# Fitting a minibinder to the integrase XerD

This site on XerD, an integrase/recombinase from Bacillaceae, poses a mixed chemical problem. Its helices expose nonpolar side chains close to arginines and histidines, while a nearby loop is crowded with lysines and glutamates. A binder has to cover the greasy surface without burying charges that lack a partner.

Here we compare mutants of a 73-residue minibinder, each against the best design so far, called the baseline. All structures and effects are a model's predictions, unverified by experiment.

Target sequence: MENLLKSFASWLSDEGKSENTIKTYDGSLRQFFEWILKNERSIHHLTREDVQDYMFHLENLNRSAATIEKAFSAISVFARFQNIQEVMSNISRLEKEKNHESPDALDKVERTALLQEVEKDGDLRNIVIVYTLLHTGIRISELCALNVVDVHLNSGNGEVFIRNDNGTTKRTIPLSKDLMLYLGRYIETLKDNQEALFISSVGKRISTRGVQYMLKKYNVNPHKLRHTFCTELVQNGIDISTVAELAGHSDVNVTKRYMPKDNPSRIEEAIKRTFA

Starting binder: MEYDYKNKMEALIKTAGIIVDLIDEGAKKIELLKNTPNEELFRITMDDGKVYEVSPKWDKKEKVWRVRIEQIK

Predicted complex (target, then binder):
């Protein structure tokens, strides 16, 4: 693997690619080759099926269309380096849109119907999961990582702390009135020493795949719910910088002349205005 | 890449969706460079060093709101 990647990097350098471009291709190819080797395939005899199966693998991990295109591009350039471009022929990959018959977000009627359906089924955990995704917009991985201690419910106010991969607090999201009510009821049903906020039927922290499977019953997915949250904010007049902050980008560098003076209250007003 | 819309709200929704997708792909920094009634301009620097500009802008000639996405690095 290392000798092959070294030869590719040298070839890219000879082609005039920048150090950053070479690093990007190297990273994408290392992930691809590790997957190939783990699945008992040959990096020296790549096939169309190897490429196709890897694209499906990335889709099954819920990687974005842009991430999948990045991997596809790196593999395409590598195939040119090896003179095996035919392995890239007719590769199907995640392609959200090419015509606009399938919108990215639920409209108001569809969102109301979703909430009514999940409430009718009566599984309180699932009700809280759907409300959390719709009213906080957090990533599904962030939802699965939530602990009971991350939810702070006070009289008339509530917030949830979203942690980084290293366990430090990344951002705090105010809770809507309805979400506070459902979270309060749900937490009362949990065991006294339970760490994870959401658990599977066997009592372990819920997985991203478990949440995706549950959402599929309602014909929705995490990407659509996250876009629904963002669409609702924009429709209620919330600026895109605030949407980005709520969506999990803590380093939004807005020039001072465009920034509100009180950033924390801006976040609270966004949630209250959108999900009152 | 470009998307044309009749009204501003649709253009802003599309812009927000693009930016959220870039956040999920590893946005390092987001800068708001222009913010006028007829134009917003965002620059998104990715963890891998790529830079995108995303801009909803009113096109007076064609009477549409145009969302443009351009990789500038």
């Amino acid at each position: 693997m290392e000798n092959l990647l070294k030869s590719f990097a040298s070839w890219l350098s000879d082609e005039g690619k920048s150090e950053n471009t070479i690093k990007t291709y190297d990273g994408s190819l290392r992930q691809f080759f590790e997957w190939i080797l783990k699945n008992e395939r040959s990096i020296h005899h790549l096939t169309r099926e190897d490429v196709q199966d890897y694209m499906f693998h990335l889709e099954n991990l819920n990687r974005s269309a842009a991430t999948i295109e990045k991997a596809f591009s790196a593999i395409s350039v590598f195939a040119r380096f090896q003179n095996i471009q035919e392995v890239m022929s007719n590769i199907s990959r995640l392609e959200k849109e090419k015509n606009h018959e399938s919108p990215d977000a639920l409209d108001k009627v569809e969102r109301t119907a979703l909430l009514q359906e999940v409430e009718k089924d009566g599984d309180l955990r699932n009700i809280v999961i759907v409300y959390t995704l719709l009213h906080t917009g957090i990533r599904i991985s962030e939802l699965c990582a939530l602990n009971v201690v991350d939810v702070h419910l006070n009289s008339g106010n509530g917030e949830v702390f979203i942690r980084n991969d290293n366990g430090t607090t990344k951002r705090t999201i105010p809770l809507s009135k309805d979400l506070m009510l459902y979270l309060g009821r749900y937490i009362e049903t949990l065991k006294d020493n339970q760490e994870a906020l959401f658990i599977s039927s066997v009592g372990k922290r819920i997985s991203t795949r478990g949440v995706q499977y549950m959402l599929k019953k309602y014909n929705v997915n995490p990407h659509k719910l996250r876009h629904t949250f963002c669409t609702e904010l924009v429709q209620n007049g919330i600026d895109i910088s605030t949407v980005a902050e709520l969506a999990g980008h803590s380093d939004v560098n807005v020039t001072k002349r465009y920034m509100p003076k009180d950033n924390p209250s801006r976040i609270e007003e966004a949630i209250k205005r959108t999900f009152a | 890449m470009e998307y044309d819309y009749k009204n501003k709200m649709e253009a802003l929704i599309k812009t927000a969706g693009i930016i959220v997708d870039l956040i999920d792909e590893g946005a390092k920094k987001i800068e708001l460079l222009k913010n006028t009634p007829n134009e917003e301009l965002f620059r998104i620097t990715m963890d891998d060093g790529k830079v995108y500009e995303v801009s909803p802008k009113w096109d007076k000639k064609e009477k549409v709101w145009r969302v443009r996405i351009e990789q500038i690095k």

## The helix and its supporting strands

At the start, the binder's helix lays M9, L12, I13 and A16 against a patch around target V234 and I240. Further along, binder D21 hydrogen-bonds to target H223 and H227, and binder D24 forms salt bridges with target R139 and R226.

The first mutant combines D4V and Y52F, on strands 1 and 4, where neither original residue keeps a contact with XerD. It scores above the start and becomes the baseline. The binder shifts: V4 grazes target S92 and E95, F52 finds no lasting partner, and binder K28 gains a backbone hydrogen bond with target N253. Removing a negative charge near E95 may help, though the two mutations are not tested separately.

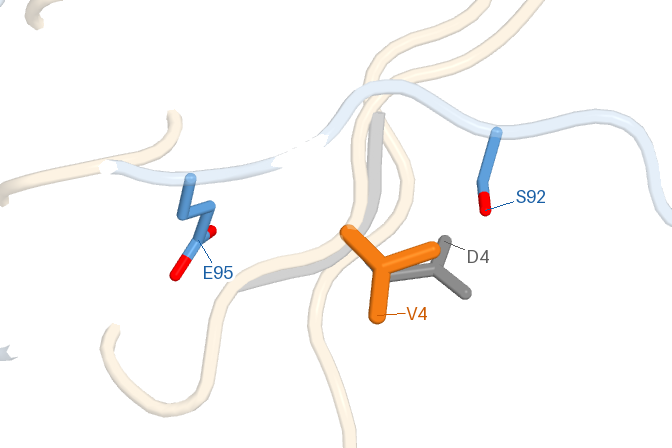
D4V near target S92 and E95, with the old binder laid onto the new pose, the old side chain gray, the new one orange and target residues blue. Here and below, any dashes link polar atoms that lie close in one sampled model; a bond that most other predictions lack is treated as absent in the text.

Next come E2Y on strand 1 and M9Y, E10S and A16W in the helix. Binder E2 and E10 only brush XerD, while M9 rests on target V234 and Q235, and A16 on target I240. The set is predicted to be severely damaging. No reliable pose emerges, so there are no new contacts to read. Bulky rings at positions 9 and 16 may overcrowd the helix face.

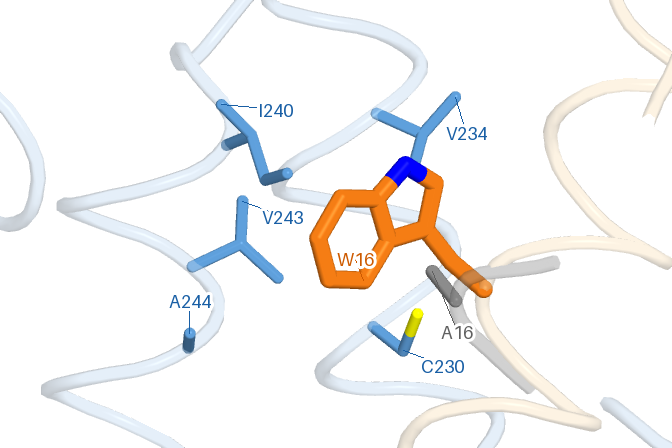
A16W among target C230, V234, I240, V243 and A244.

G17L changes a helix glycine that just reaches target H227. This mutant is superior by the score and is carried forward. The leucine packs against that histidine, probably filling space that glycine leaves empty. Leucine also suits a helix better.

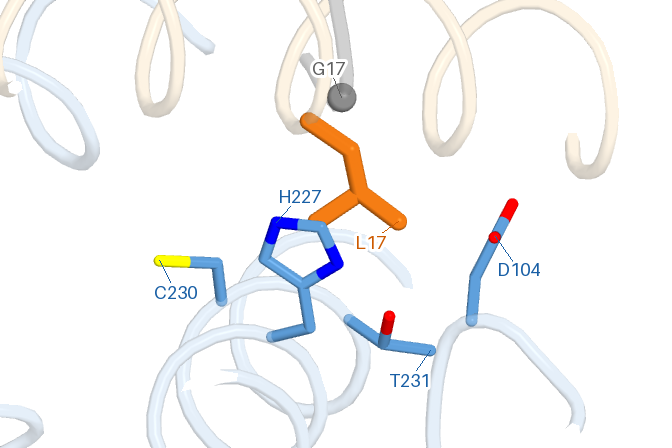
G17L with target D104, H227, C230 and T231.

## The sheet and the loop after the helix

E2T, I18L, A27E and K50L arrive together. In the baseline, binder E2 pairs its backbone with target R93, A27 skims target H249, and I18 and K50 have no persistent partners. The combination is predicted to be advantageous, and all four join the baseline.

The pose shifts, with binder T2 lying against target E95 and pairing its backbone with target K96. Binder E27 packs against target H249 and hydrogen-bonds with S250, binder L50 settles on target T24 and K70, and binder L18 grazes target A65. The gain may come from a broader interface, with no single mutation clearly responsible.

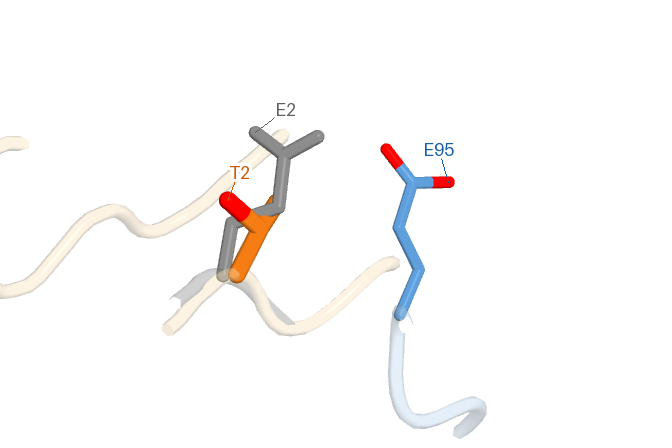
E2T beside target E95, with the old binder laid onto the new pose.

E70N removes a charge from a strand 5 residue that lightly touches target E69. It scores level with the baseline and is not kept. The asparagine's contact is equally faint, suggesting that any repulsion between the glutamates matters little.

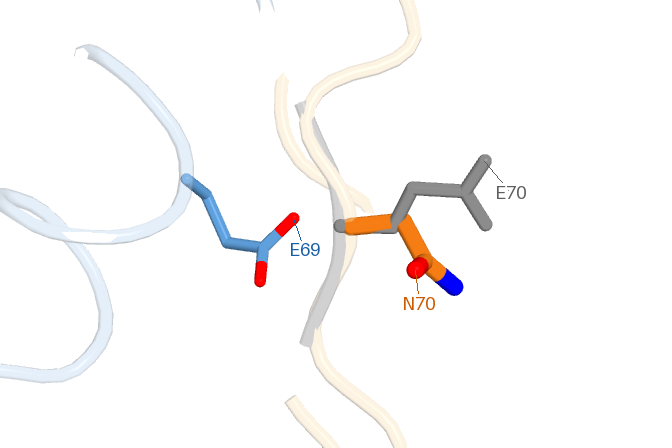
E70N beside target E69.

On strand 2, L32Q replaces a leucine that leans on target Y258. The swap is predicted to be tolerated, without a gain, so leucine stays. Glutamine keeps that contact and adds a hydrogen bond to target S241, which may only repay the cost of shedding water.

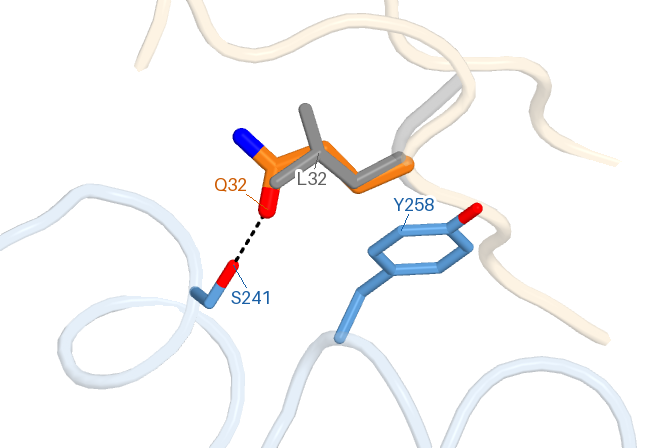
L32Q with target S241 and Y258.

Another mutant carries A16V, E27L, K29V and R66Q. Beforehand, binder A16 touches target I240, E27 engages target H249 and S250, K29 has no regular partner, and R66 forms a salt bridge with target E95. The result is inferior by the score. Both valines add packing, V16 with target V234 and V243 and V29 with target N253, but L27 loses the hydrogen bonds and Q66 the salt bridge. Those polar losses plausibly outweigh the extra packing.

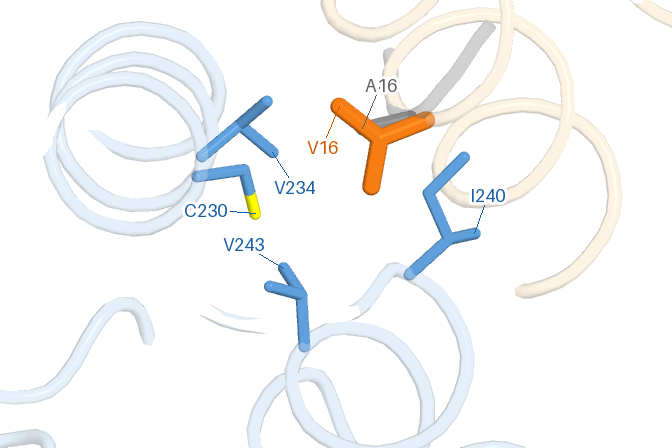
A16V among target C230, V234, I240 and V243.

Y3D and E27R alter the binder tyrosine lying on target K96 and the glutamate bonded to target S250. This pair scores far below the baseline. Binder D3 loses contact, and R27 hydrogen-bonds to target G248 and H249 instead of S250. The salt bridge from binder E25 to target K70 also disappears. An opposite charge seems a poor substitute for a ring against the lysine, although either mutation could be at fault.

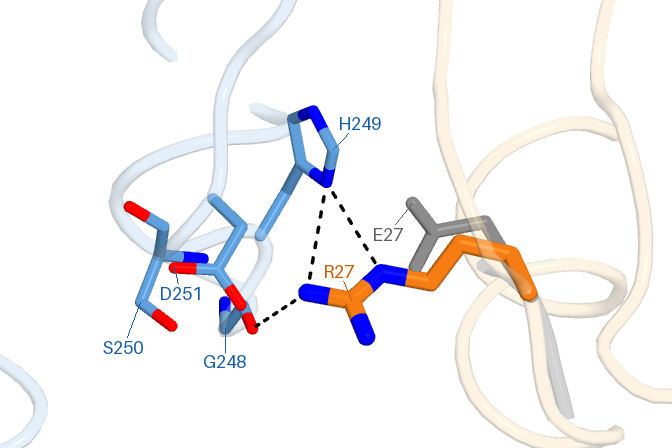
E27R with target G248, H249, S250 and D251, the old binder overlaid on the new pose.

L50S shortens the strand 4 leucine that sits on target T24 and K70. It is predicted to be damaging. Serine holds neither contact, and nearby binder D48 loses its backbone pairing with target T21. As a lone mutation, it suggests that nonpolar bulk here helps seat the sheet.

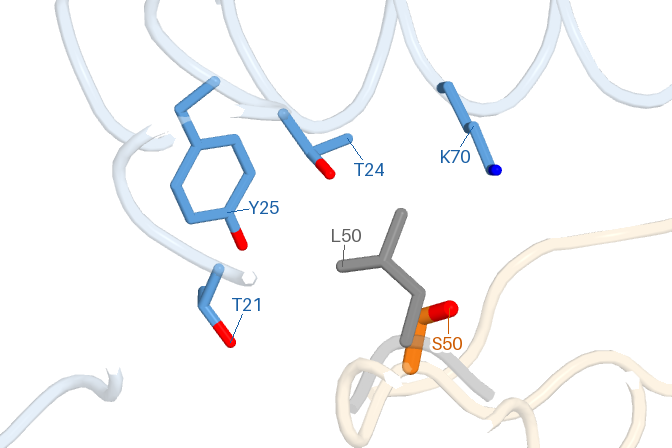
L50S with target T21, T24, Y25 and K70.

## Along the helix face

I23D replaces a helix residue packed against target A244 and H249, while its companion Q71R replaces a strand 5 residue against target E69 and S73. The mutant is far inferior by the score. Binder D23 makes salt bridges with target R139 and R226, but the pose shifts, R71 makes only glancing contact, and binder M1 loses target I68 and E69. The new charge pairs may draw the binder out of a better overall fit.

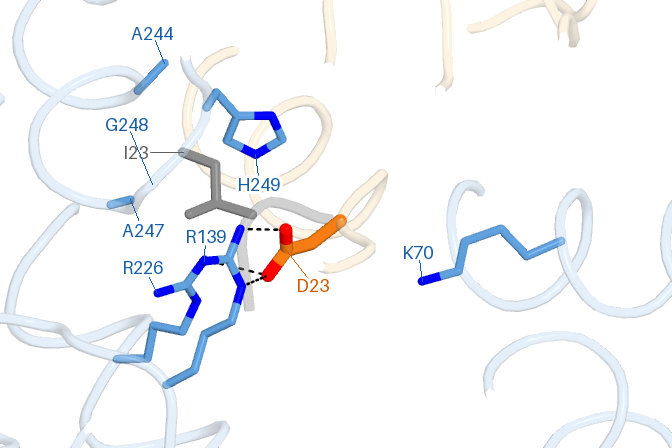
I23D with target K70, R139, R226, A244 and H249.

A16I enlarges the alanine facing target I240. The score is essentially unchanged, and alanine remains. Isoleucine also reaches target C230, V234, V243 and A244, while binder V20 loses its contact with C230. The patch evidently has room, but the added packing may partly displace a neighbor's.

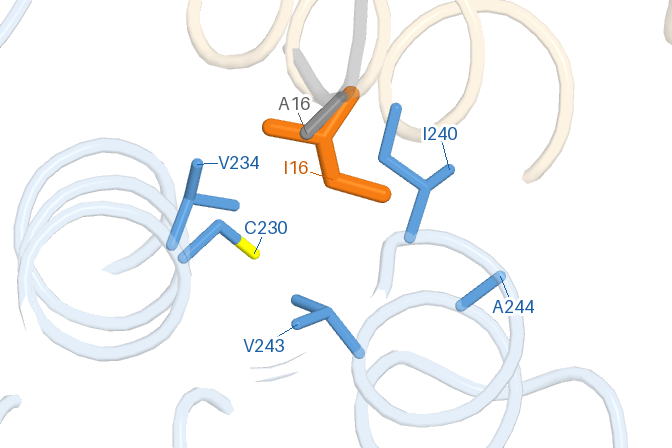
A16I among target C230, V234, I240, V243 and A244.

## Strands facing the target's loops

T2V removes the hydroxyl from the threonine beside target E95 and K96. It is predicted to be tolerated, no better or worse, and the baseline stands. Valine preserves both the packing and the backbone hydrogen bond, so the hydroxyl looks dispensable.

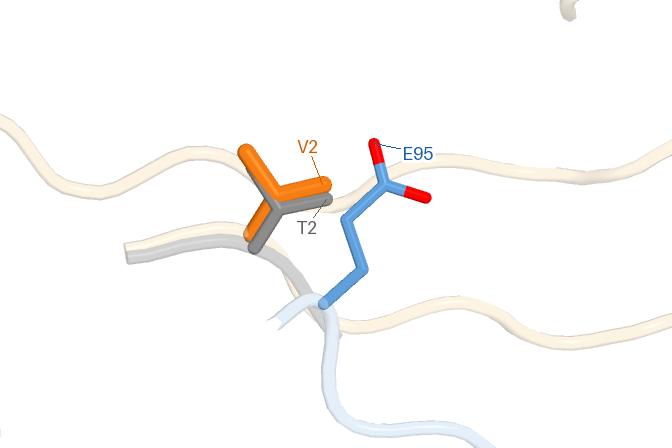
T2V beside target E95.

M1E, V4I, K28I and R66K come as a group. Binder M1 nestles against target A65, I68 and K96, and binder V4 lies along target E95 and K96. The backbone of binder K28 bonds to target S250, and binder R66 pairs with target E95. The group scores far below the baseline. In a shifted pose, binder E1, I4 and K66 all lack stable contacts, while I28 rests on target H249. Binder T2 and Y3 lose contacts too, suggesting that strand 1 comes away, though the responsible mutation is unclear.

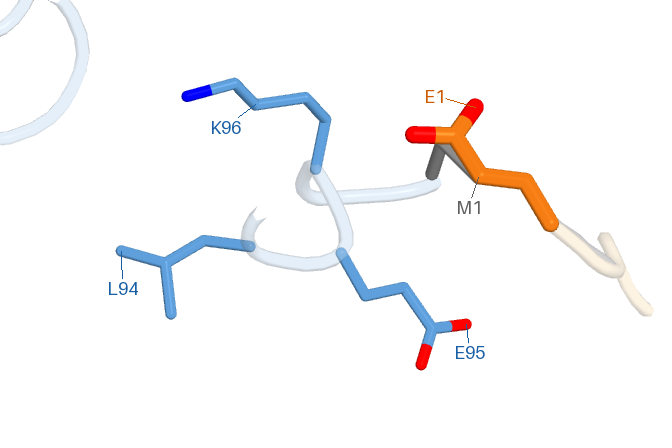
M1E with target L94, E95 and K96, the old binder overlaid on the new pose.

T2I puts a larger side chain in place of the threonine along target E95 and K96. It scores about even with the baseline and is not adopted. The same packing and backbone bond persist, implying that these similarly branched residues serve equally well.

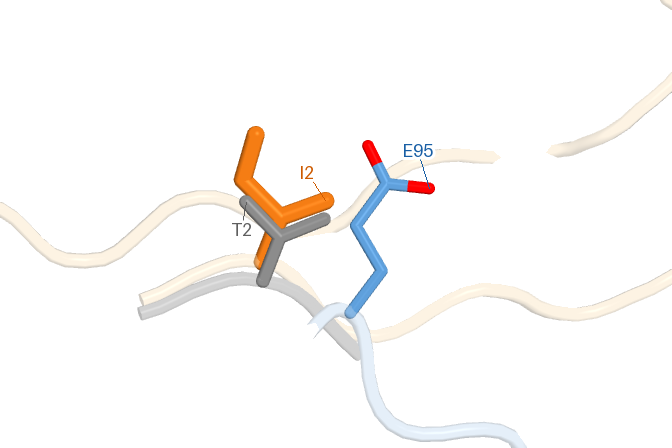
T2I beside target E95.

K14Y and K28H replace two binder lysines, the first salt-bridged to target D104 and the second bonded through its backbone to target S250. Together they are predicted to be damaging. Binder Y14 has no lasting contact, whereas H28 touches target H249 and bonds to the backbone of S250. Strand 1 also loses some contacts. The missing salt bridge is a plausible cause, but it is not isolated.

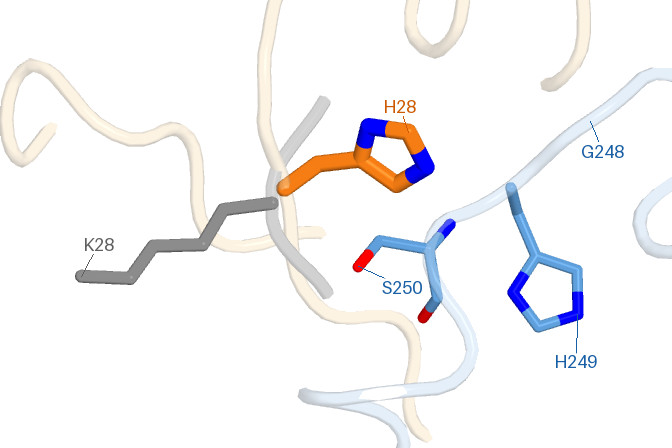
K28H with target G248, H249 and S250.

## The whole interface

The best design carries E2T, D4V, G17L, I18L, A27E, K50L and Y52F. It scores far above the start, and its interface is predicted with confidence.

Its sequence: MTYVYKNKMEALIKTALLIVDLIDEGEKKIELLKNTPNEELFRITMDDGLVFEVSPKWDKKEKVWRVRIEQIK

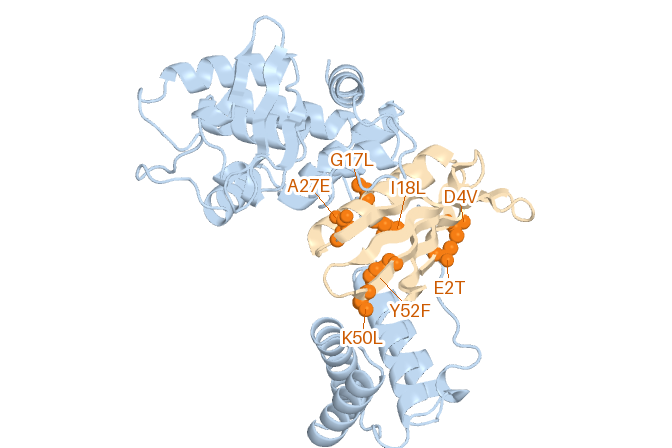
The final complex, with the target pale blue, the binder pale orange and side chains that differ from the start as orange spheres.

The predictions favor a binder helix with nonpolar side chains at 9, 12, 13, 16, 20 and 23, plus leucine at 17 against target H227. Alanine or isoleucine serves at 16. Around that face, the favored design matches charges: binder K14 with target D104, binder D24 with target R139 and R226, and binder E25 with target K70.

Beyond the helix, they favor strand 1 pairing its backbone with target K96, supported by binder M1, Y3 and V4, with threonine, valine or isoleucine at 2. Leucine at 50 beats serine against target T24 and K70. Binder E27 at target S250 and binder R66 at target E95 also appear useful, though that evidence comes from combined mutations.

The predictions disfavor combinations that put large rings at 9 and 16, place acids at the packing positions 1, 3 or 23, or give up existing salt bridges. Extra contacts alone do not guarantee a better score.